Q: A lone tyrosine sits among many charged side chains at this site on the target, a Cyanovirin-N domain-containing protein. The binder is a nanobody, numbered sequentially rather than by an antibody scheme.

Target: MAGNFFATAEGLRLEDGHFLRARLQRIDGEWVDTEINLNEHIGNADGHFEWNSSGFANSAEDIYLSVEGTGPVAVLRARLRREDGEWENRDLNLSERLANNDGQFHVSILLCPTIFEPRSLTLNSSVE

Starting binder: EVQLVESGGGLVQAGGSLRLSCVASGIGASLDLVAWYRQPPGNERDWVATIFRRRIDYADSVKGRFTVSRDNAKNTLYLQMNSLEPEDTATYYCWDQDRQIWGQGTLVTVSS

Backbone model:
């Protein structure tokens, strides 16, 4: 993977509760508008976010994206419905699994070892 | 155009309390996804708390000491700060995420 992976995102925002949109920098240096439908990659397992699943937004409320800490760590936050009907506040650090692959979002199996540049809402990945 | 104006900052002794306000004004002003950030002197802006509908989320450094609330009739976001410490010294900013606008900030100084 090329350098500037993940550290080359800006303008991160969540739309309709499950579309993550941003401008991502390609390997050739160009910035492109792109999106990922998180509802195709994240599910709700009895009130817990689950990667490699789908449909979390169908049983979630008050979904938003926040930046935390001193760097741009993008956290998906929602109230998730449990199978027993109760609702729980849950968080998912998107920076753990999302990467910039030549201007496109990519969901990795492992935590992404990338560097980020915080100028606005951006994804942050750290080696873990 | 919508504007955010913070107020309520000032000088306070350690262990004291302050309540900050952020008023949204202008045509179509409303508060939905809003947050408090703070910028300590010489440092970067740090997240403090966010309120979105039924969710309120706090940074670990302020949990149990700070409380966010909202008065929709007044388009006002509040930050109640208790048990203040010198480390809480900062300029506090209100952030409206949907509109991508910041307030001008209000300075809080906590003396030891």

How do they meet?

A: Every structure and outcome here is a computed estimate, not a measurement. That tyrosine, target Tyr64, lies on a strand, surrounded by binder Leu33 from CDR1 and Thr50, Phe52, Arg55 and Asp57 from CDR2. Each trial is compared with the reference, the best design so far.

Q: Is T50Y an improvement over the starting binder?

A: No, it is a predicted step backward. Binder Thr50 rests against target Tyr64, and with tyrosine there the binder cannot be placed reliably. The ring may be too bulky.

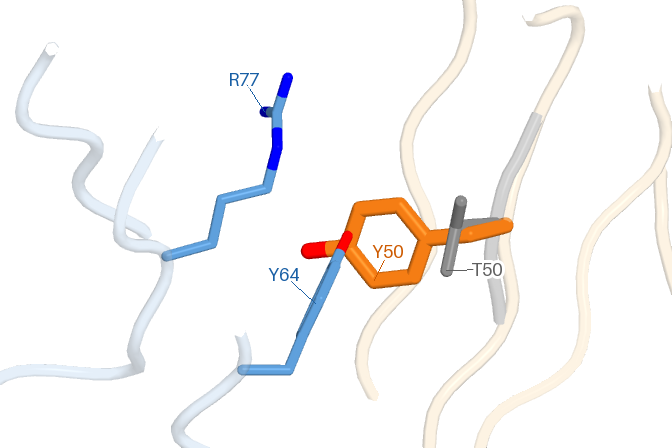
T50Y laid onto the earlier pose near target Tyr64 and Arg77, with the old side chain gray, the new one orange and target residues blue. These views use one predicted model apiece and draw its polar contacts as dashes; some don't hold up in repeat predictions, and the text doesn't count them.

Q: Do A29S and F52M make the binder weaker?

A: No, it is modelled as stronger, and both swaps enter the reference. Binder position 29 in CDR1 has no lasting contact either way. Met52 keeps the phenylalanine's contacts with target Asp62 and Tyr64 but leaves Ile63. Some neighbouring CDR2 contacts go, while framework Tyr37 and Asp46 gain hydrogen bonds to the target backbone at Val67 and Gly69. Flexible methionine may let the binder settle differently, though neither swap is isolated.

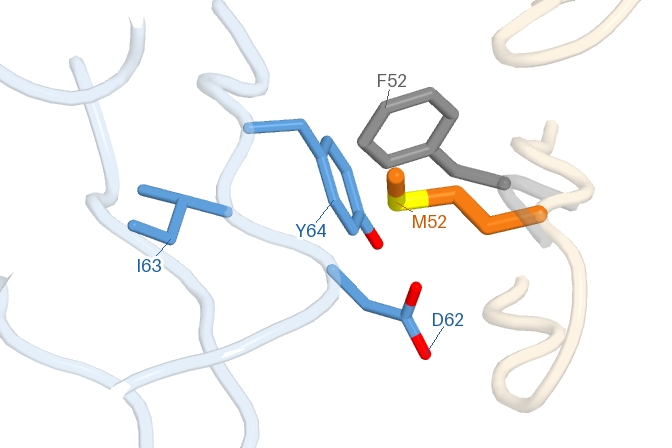
F52M beside target Asp62, Ile63 and Tyr64.

Q: Is R54S with D57S favourable or unfavourable for binding?

A: Strongly unfavourable, as predicted by a model that no longer settles on a pose. Binder Arg54 lies against target Arg79, and binder Asp57 touches and hydrogen-bonds to Tyr64. Serine may be too short for either job.

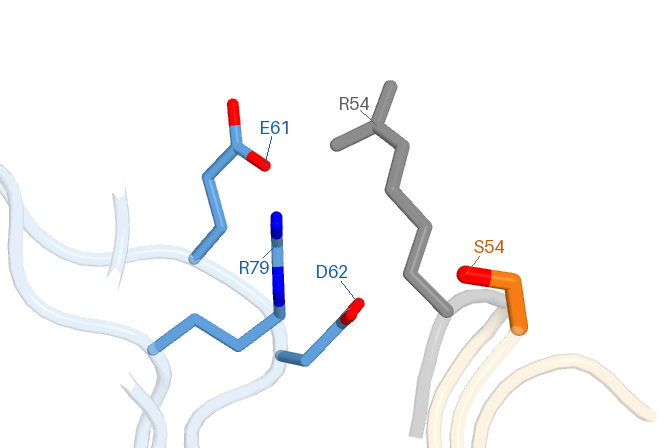
R54S laid onto the earlier pose near target Glu61, Asp62 and Arg79.

Q: If T50I and D57G were the only differences from the reference, would binding stay the same?

A: No, it is expected to fall sharply. Binder Thr50 and Asp57 both touch target Tyr64, and the variant has no dependable placement. Glycine removes a hydrogen-bonding side chain and isoleucine adds bulk, so either could be responsible.

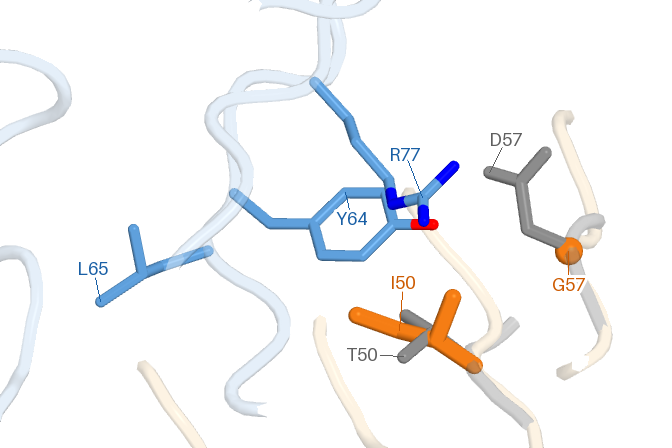
T50I and D57G laid onto the earlier pose near target Tyr64, Leu65 and Arg77.

Q: Is the effect of R54K on affinity positive, negative or null?

A: Positive in the prediction, so the swap is kept. Like the arginine, binder Lys54 lies against the positively charged target Arg79, but it adds a salt bridge to Glu61 and a backbone hydrogen bond to Asp62. Its smaller tip may fit this acidic loop better.

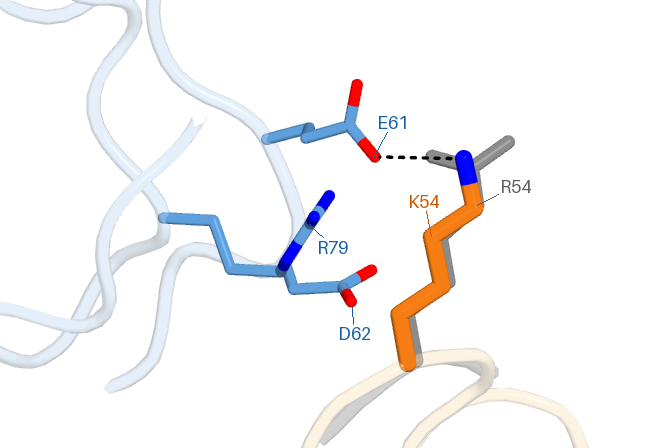
R54K with target Glu61, Asp62 and Arg79.

Q: How does Q97N alter the interaction?

A: The modelled interaction is greatly diminished. Gln97 in the binder's CDR3 hydrogen-bonds to the target backbone at Ile63 and Leu65 and leans on Tyr64. With asparagine the pose becomes uncertain, perhaps because the same amide on a shorter stalk cannot reach.

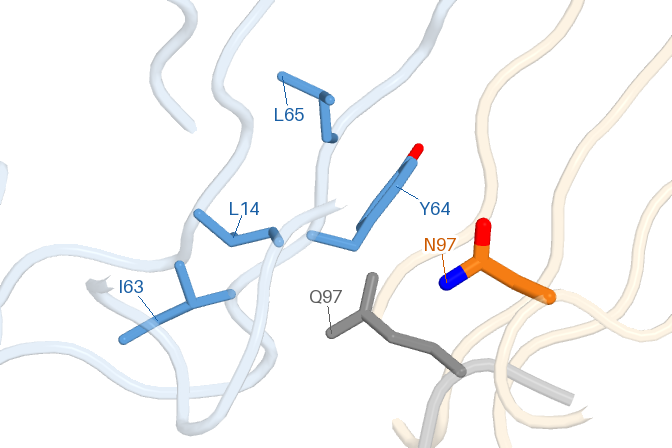
Q97N with target Leu14, Ile63, Tyr64 and Leu65.

Q: Does M52L improve on the reference?

A: No, it is a large predicted step backward. Binder Met52 fits against target Asp62 and Tyr64, while leucine yields no convincing complex. The two are similarly sized and nonpolar, so leucine's branching may be the trouble.

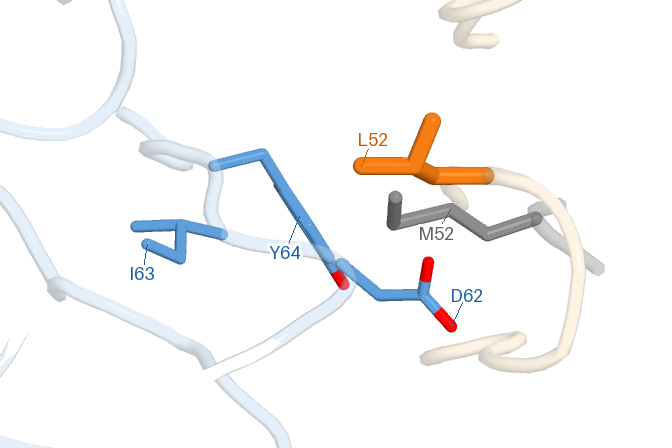
M52L beside target Asp62, Ile63 and Tyr64.

Q: Does R55N weaken binding?

A: Yes, computed binding is far weaker. Binder Arg55 forms a salt bridge with target Asp91, hydrogen-bonds to the backbone of Ala78 and Arg90, and touches Arg79 and Asn89. Asparagine lacks its charge and reach, which probably explains why no clear pose emerges.

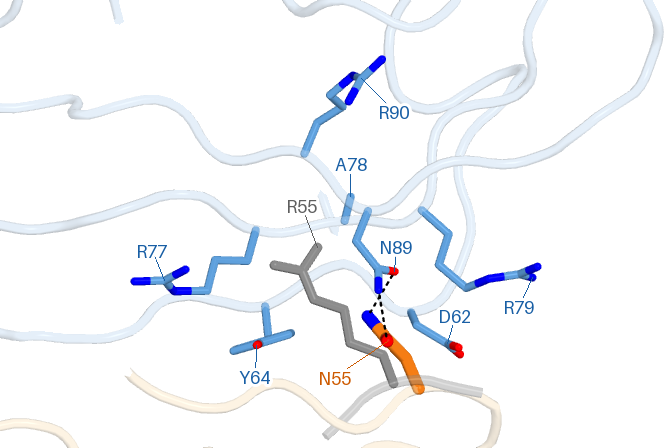
R55N among target residues including Ala78, Arg79, Asn89 and Arg90.

Q: Are R53K and I56L together favourable or unfavourable?

A: Favourable in the model, and both CDR2 swaps carry forward. Binder Arg53 only grazes target Asp62, whereas Lys53 makes a backbone hydrogen bond to it. Position 56 has no stable contact before or after. The new bond may help, but the credit cannot be divided.

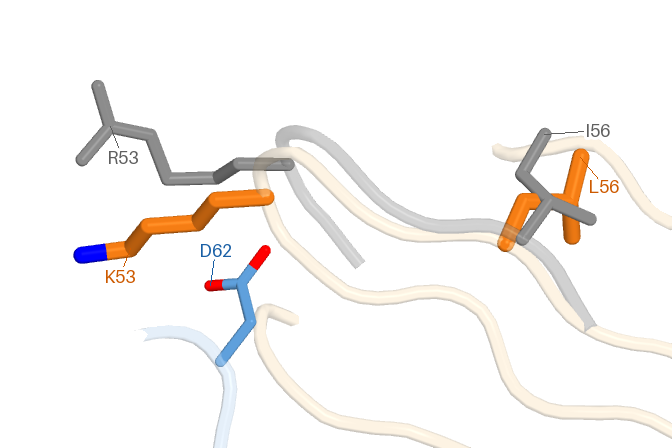
R53K and I56L with target Asp62.

Q: With only L33Q and M52F changed, would binding remain the same?

A: No, it is predicted to drop steeply. Binder Gln33 touches target Tyr64, which Leu33 in the reference no longer does, and Phe52 meets Asp62 and Tyr64 as methionine does. But the binder shifts, and its framework loses hydrogen bonds from Asp46 to target Gly69 and from Trp47 to Val67. The rigid ring could be tilting it, though the swaps come together.

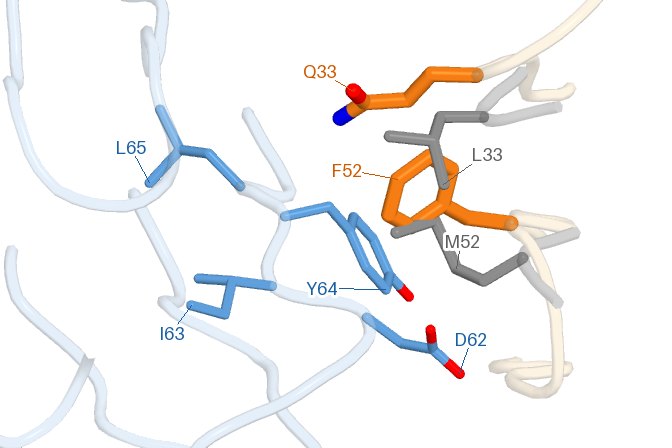
M52F and L33Q with target Asp62, Ile63, Tyr64 and Leu65.

Q: On this reference, is the effect of Q97N positive, negative or null?

A: The computed effect is strongly negative. Binder Gln97 bonds to the backbone of target Ile63 and touches Tyr64, while Asn97 holds neither. Binder Lys53 and Lys54 also lose their respective links to Asp62 and Glu61.

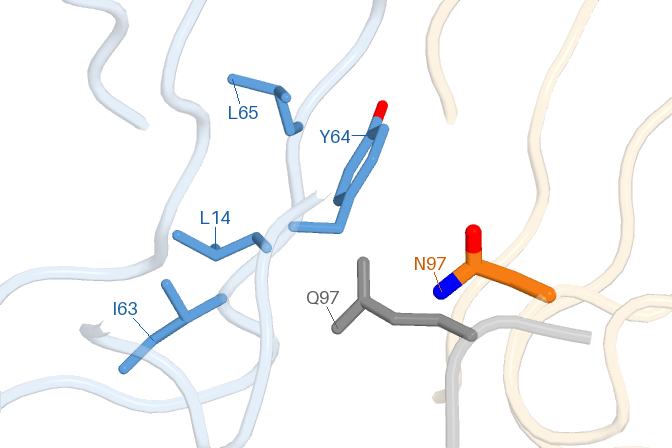
Q97N near target Leu14, Ile63, Tyr64 and Leu65.

Q: How do M52F and K53R alter the interaction?

A: It is much diminished in the prediction. Binder Phe52 still meets target Asp62 and Tyr64, while Arg53 touches Asp62 without lysine's backbone bond. The framework bonds to target Val67 and Gly69 vanish again. Both trials restoring Phe52 share that loss, which casts suspicion on the ring without isolating it.

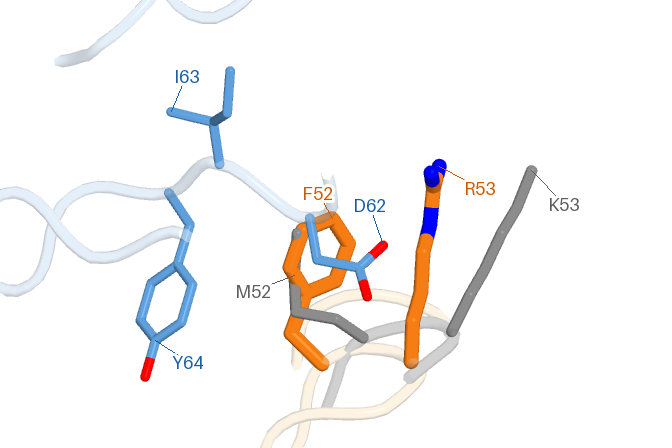
M52F and K53R with target Asp62, Ile63 and Tyr64.

Q: Is D32E an improvement over the reference?

A: Yes, a predicted improvement, and it is retained. Neither aspartate nor the longer glutamate at this CDR1 position contacts the target consistently, so the contacts do not explain the gain.

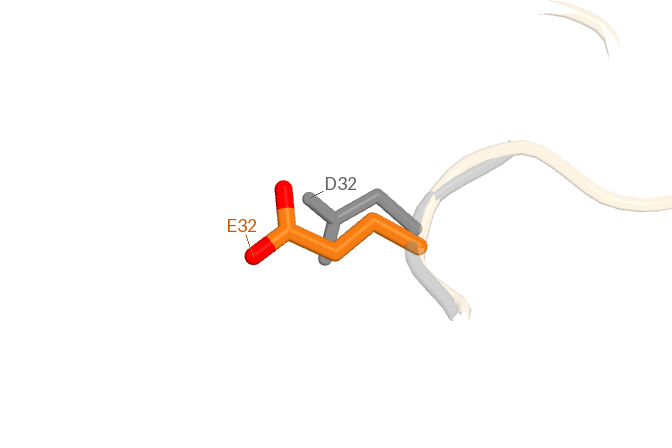
D32E, with no target residue close enough to draw.

Q: With Glu32 in place, does Q97N make the binder weaker?

A: Yes, it is modelled as far weaker. Asn97 again gives up target Ile63 and Tyr64, and binder Lys54 and Arg55 lose backbone hydrogen bonds to Asp62. Glutamine's reach may help steady CDR2 as well.

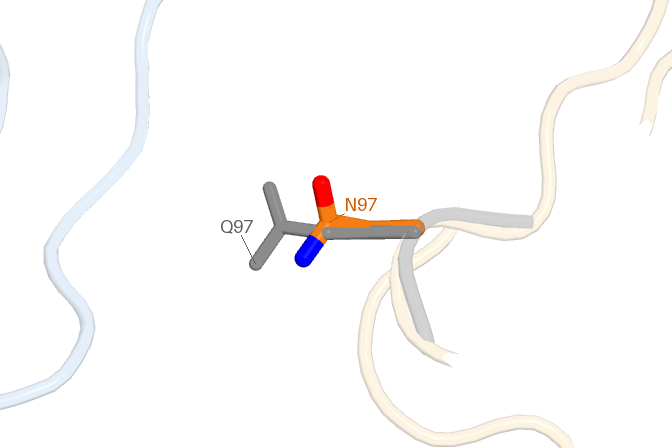
Q97N with the old binder laid onto the new pose and no target residue close enough to draw.

Q: Is R55N with Q100R favourable or unfavourable?

A: Very unfavourable for predicted binding, and the complex is left unresolved. The swaps remove binder Arg55, with its bridge to target Asp91, and CDR3 Gln100, which in the reference touches target Arg13 and Glu15 and bonds to the Leu14 backbone. R55N is already damaging alone, so the share due to Q100R is unknown.

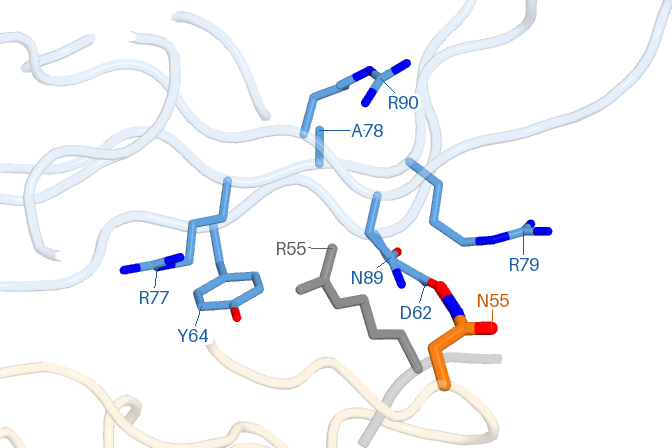
R55N among target residues including Asp62, Tyr64, Ala78 and Arg90.

Q: If L33Q were the only difference, would binding stay the same?

A: No, it is expected to increase, and the swap joins the reference. Neither residue holds a steady contact here. Binder Asp46 gains packing against target Gly69 while binder Asn43 leaves Thr70, which hardly explains the gain. The result does point further toward Phe52 as the problem in the earlier pairing.

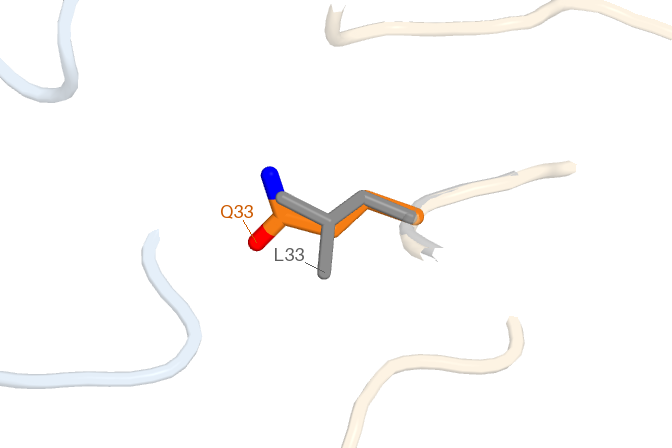
L33Q, with no target residue close enough to draw.

Q: Is the effect of M52Y with Q100W positive, negative or null?

A: The predicted effect is heavily negative, with no trustworthy pose. Large rings replace binder Met52, against target Asp62 and Tyr64, and binder Gln100, against Arg13 and Glu15. Either could crowd its patch.

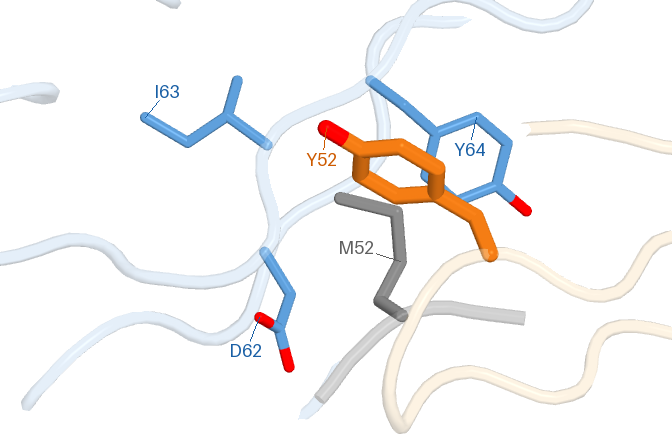
M52Y beside target Asp62, Ile63 and Tyr64.

Q: Which design is best overall?

A: The one carrying A29S, D32E, L33Q, F52M, R53K, R54K and I56L. It is predicted to bind far better than the start, with a confidently modelled interface.

Final binder: EVQLVESGGGLVQAGGSLRLSCVASGIGSSLEQVAWYRQPPGNERDWVATIMKKRLDYADSVKGRFTVSRDNAKNTLYLQMNSLEPEDTATYYCWDQDRQIWGQGTLVTVSS

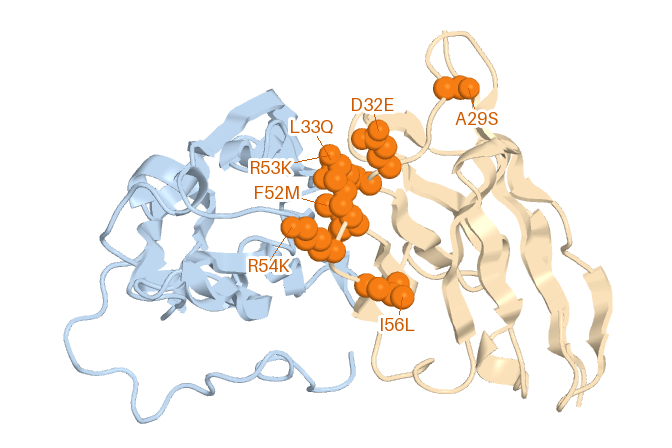
The final complex, with the target pale blue, the binder pale orange and side chains that differ from the start as orange spheres.

Q: What does this target want from a binder?

A: The predictions favour surrounding target Tyr64 with a small threonine at binder position 50, a flexible methionine at 52, a hydrogen-bonding aspartate at 57 and a glutamine at 97 long enough to reach the target backbone. They favour binder Lys53 and Lys54 at the target's acidic Glu61 and Asp62 loop, and Arg55 reaching target Asp91. Framework Tyr37, Asp46 and Trp47 hold the target backbone at Val67 and Gly69, while binder Gln100 holds it at Leu14. Glu32 and Gln33 in CDR1 help for unclear reasons.

They disfavour asparagine at binder position 55 or 97, leucine at 52 and tyrosine at 50. On the weaker evidence of paired swaps, they also disfavour rings at 52, very short side chains at 54 and 57, and bulkier ones at 100.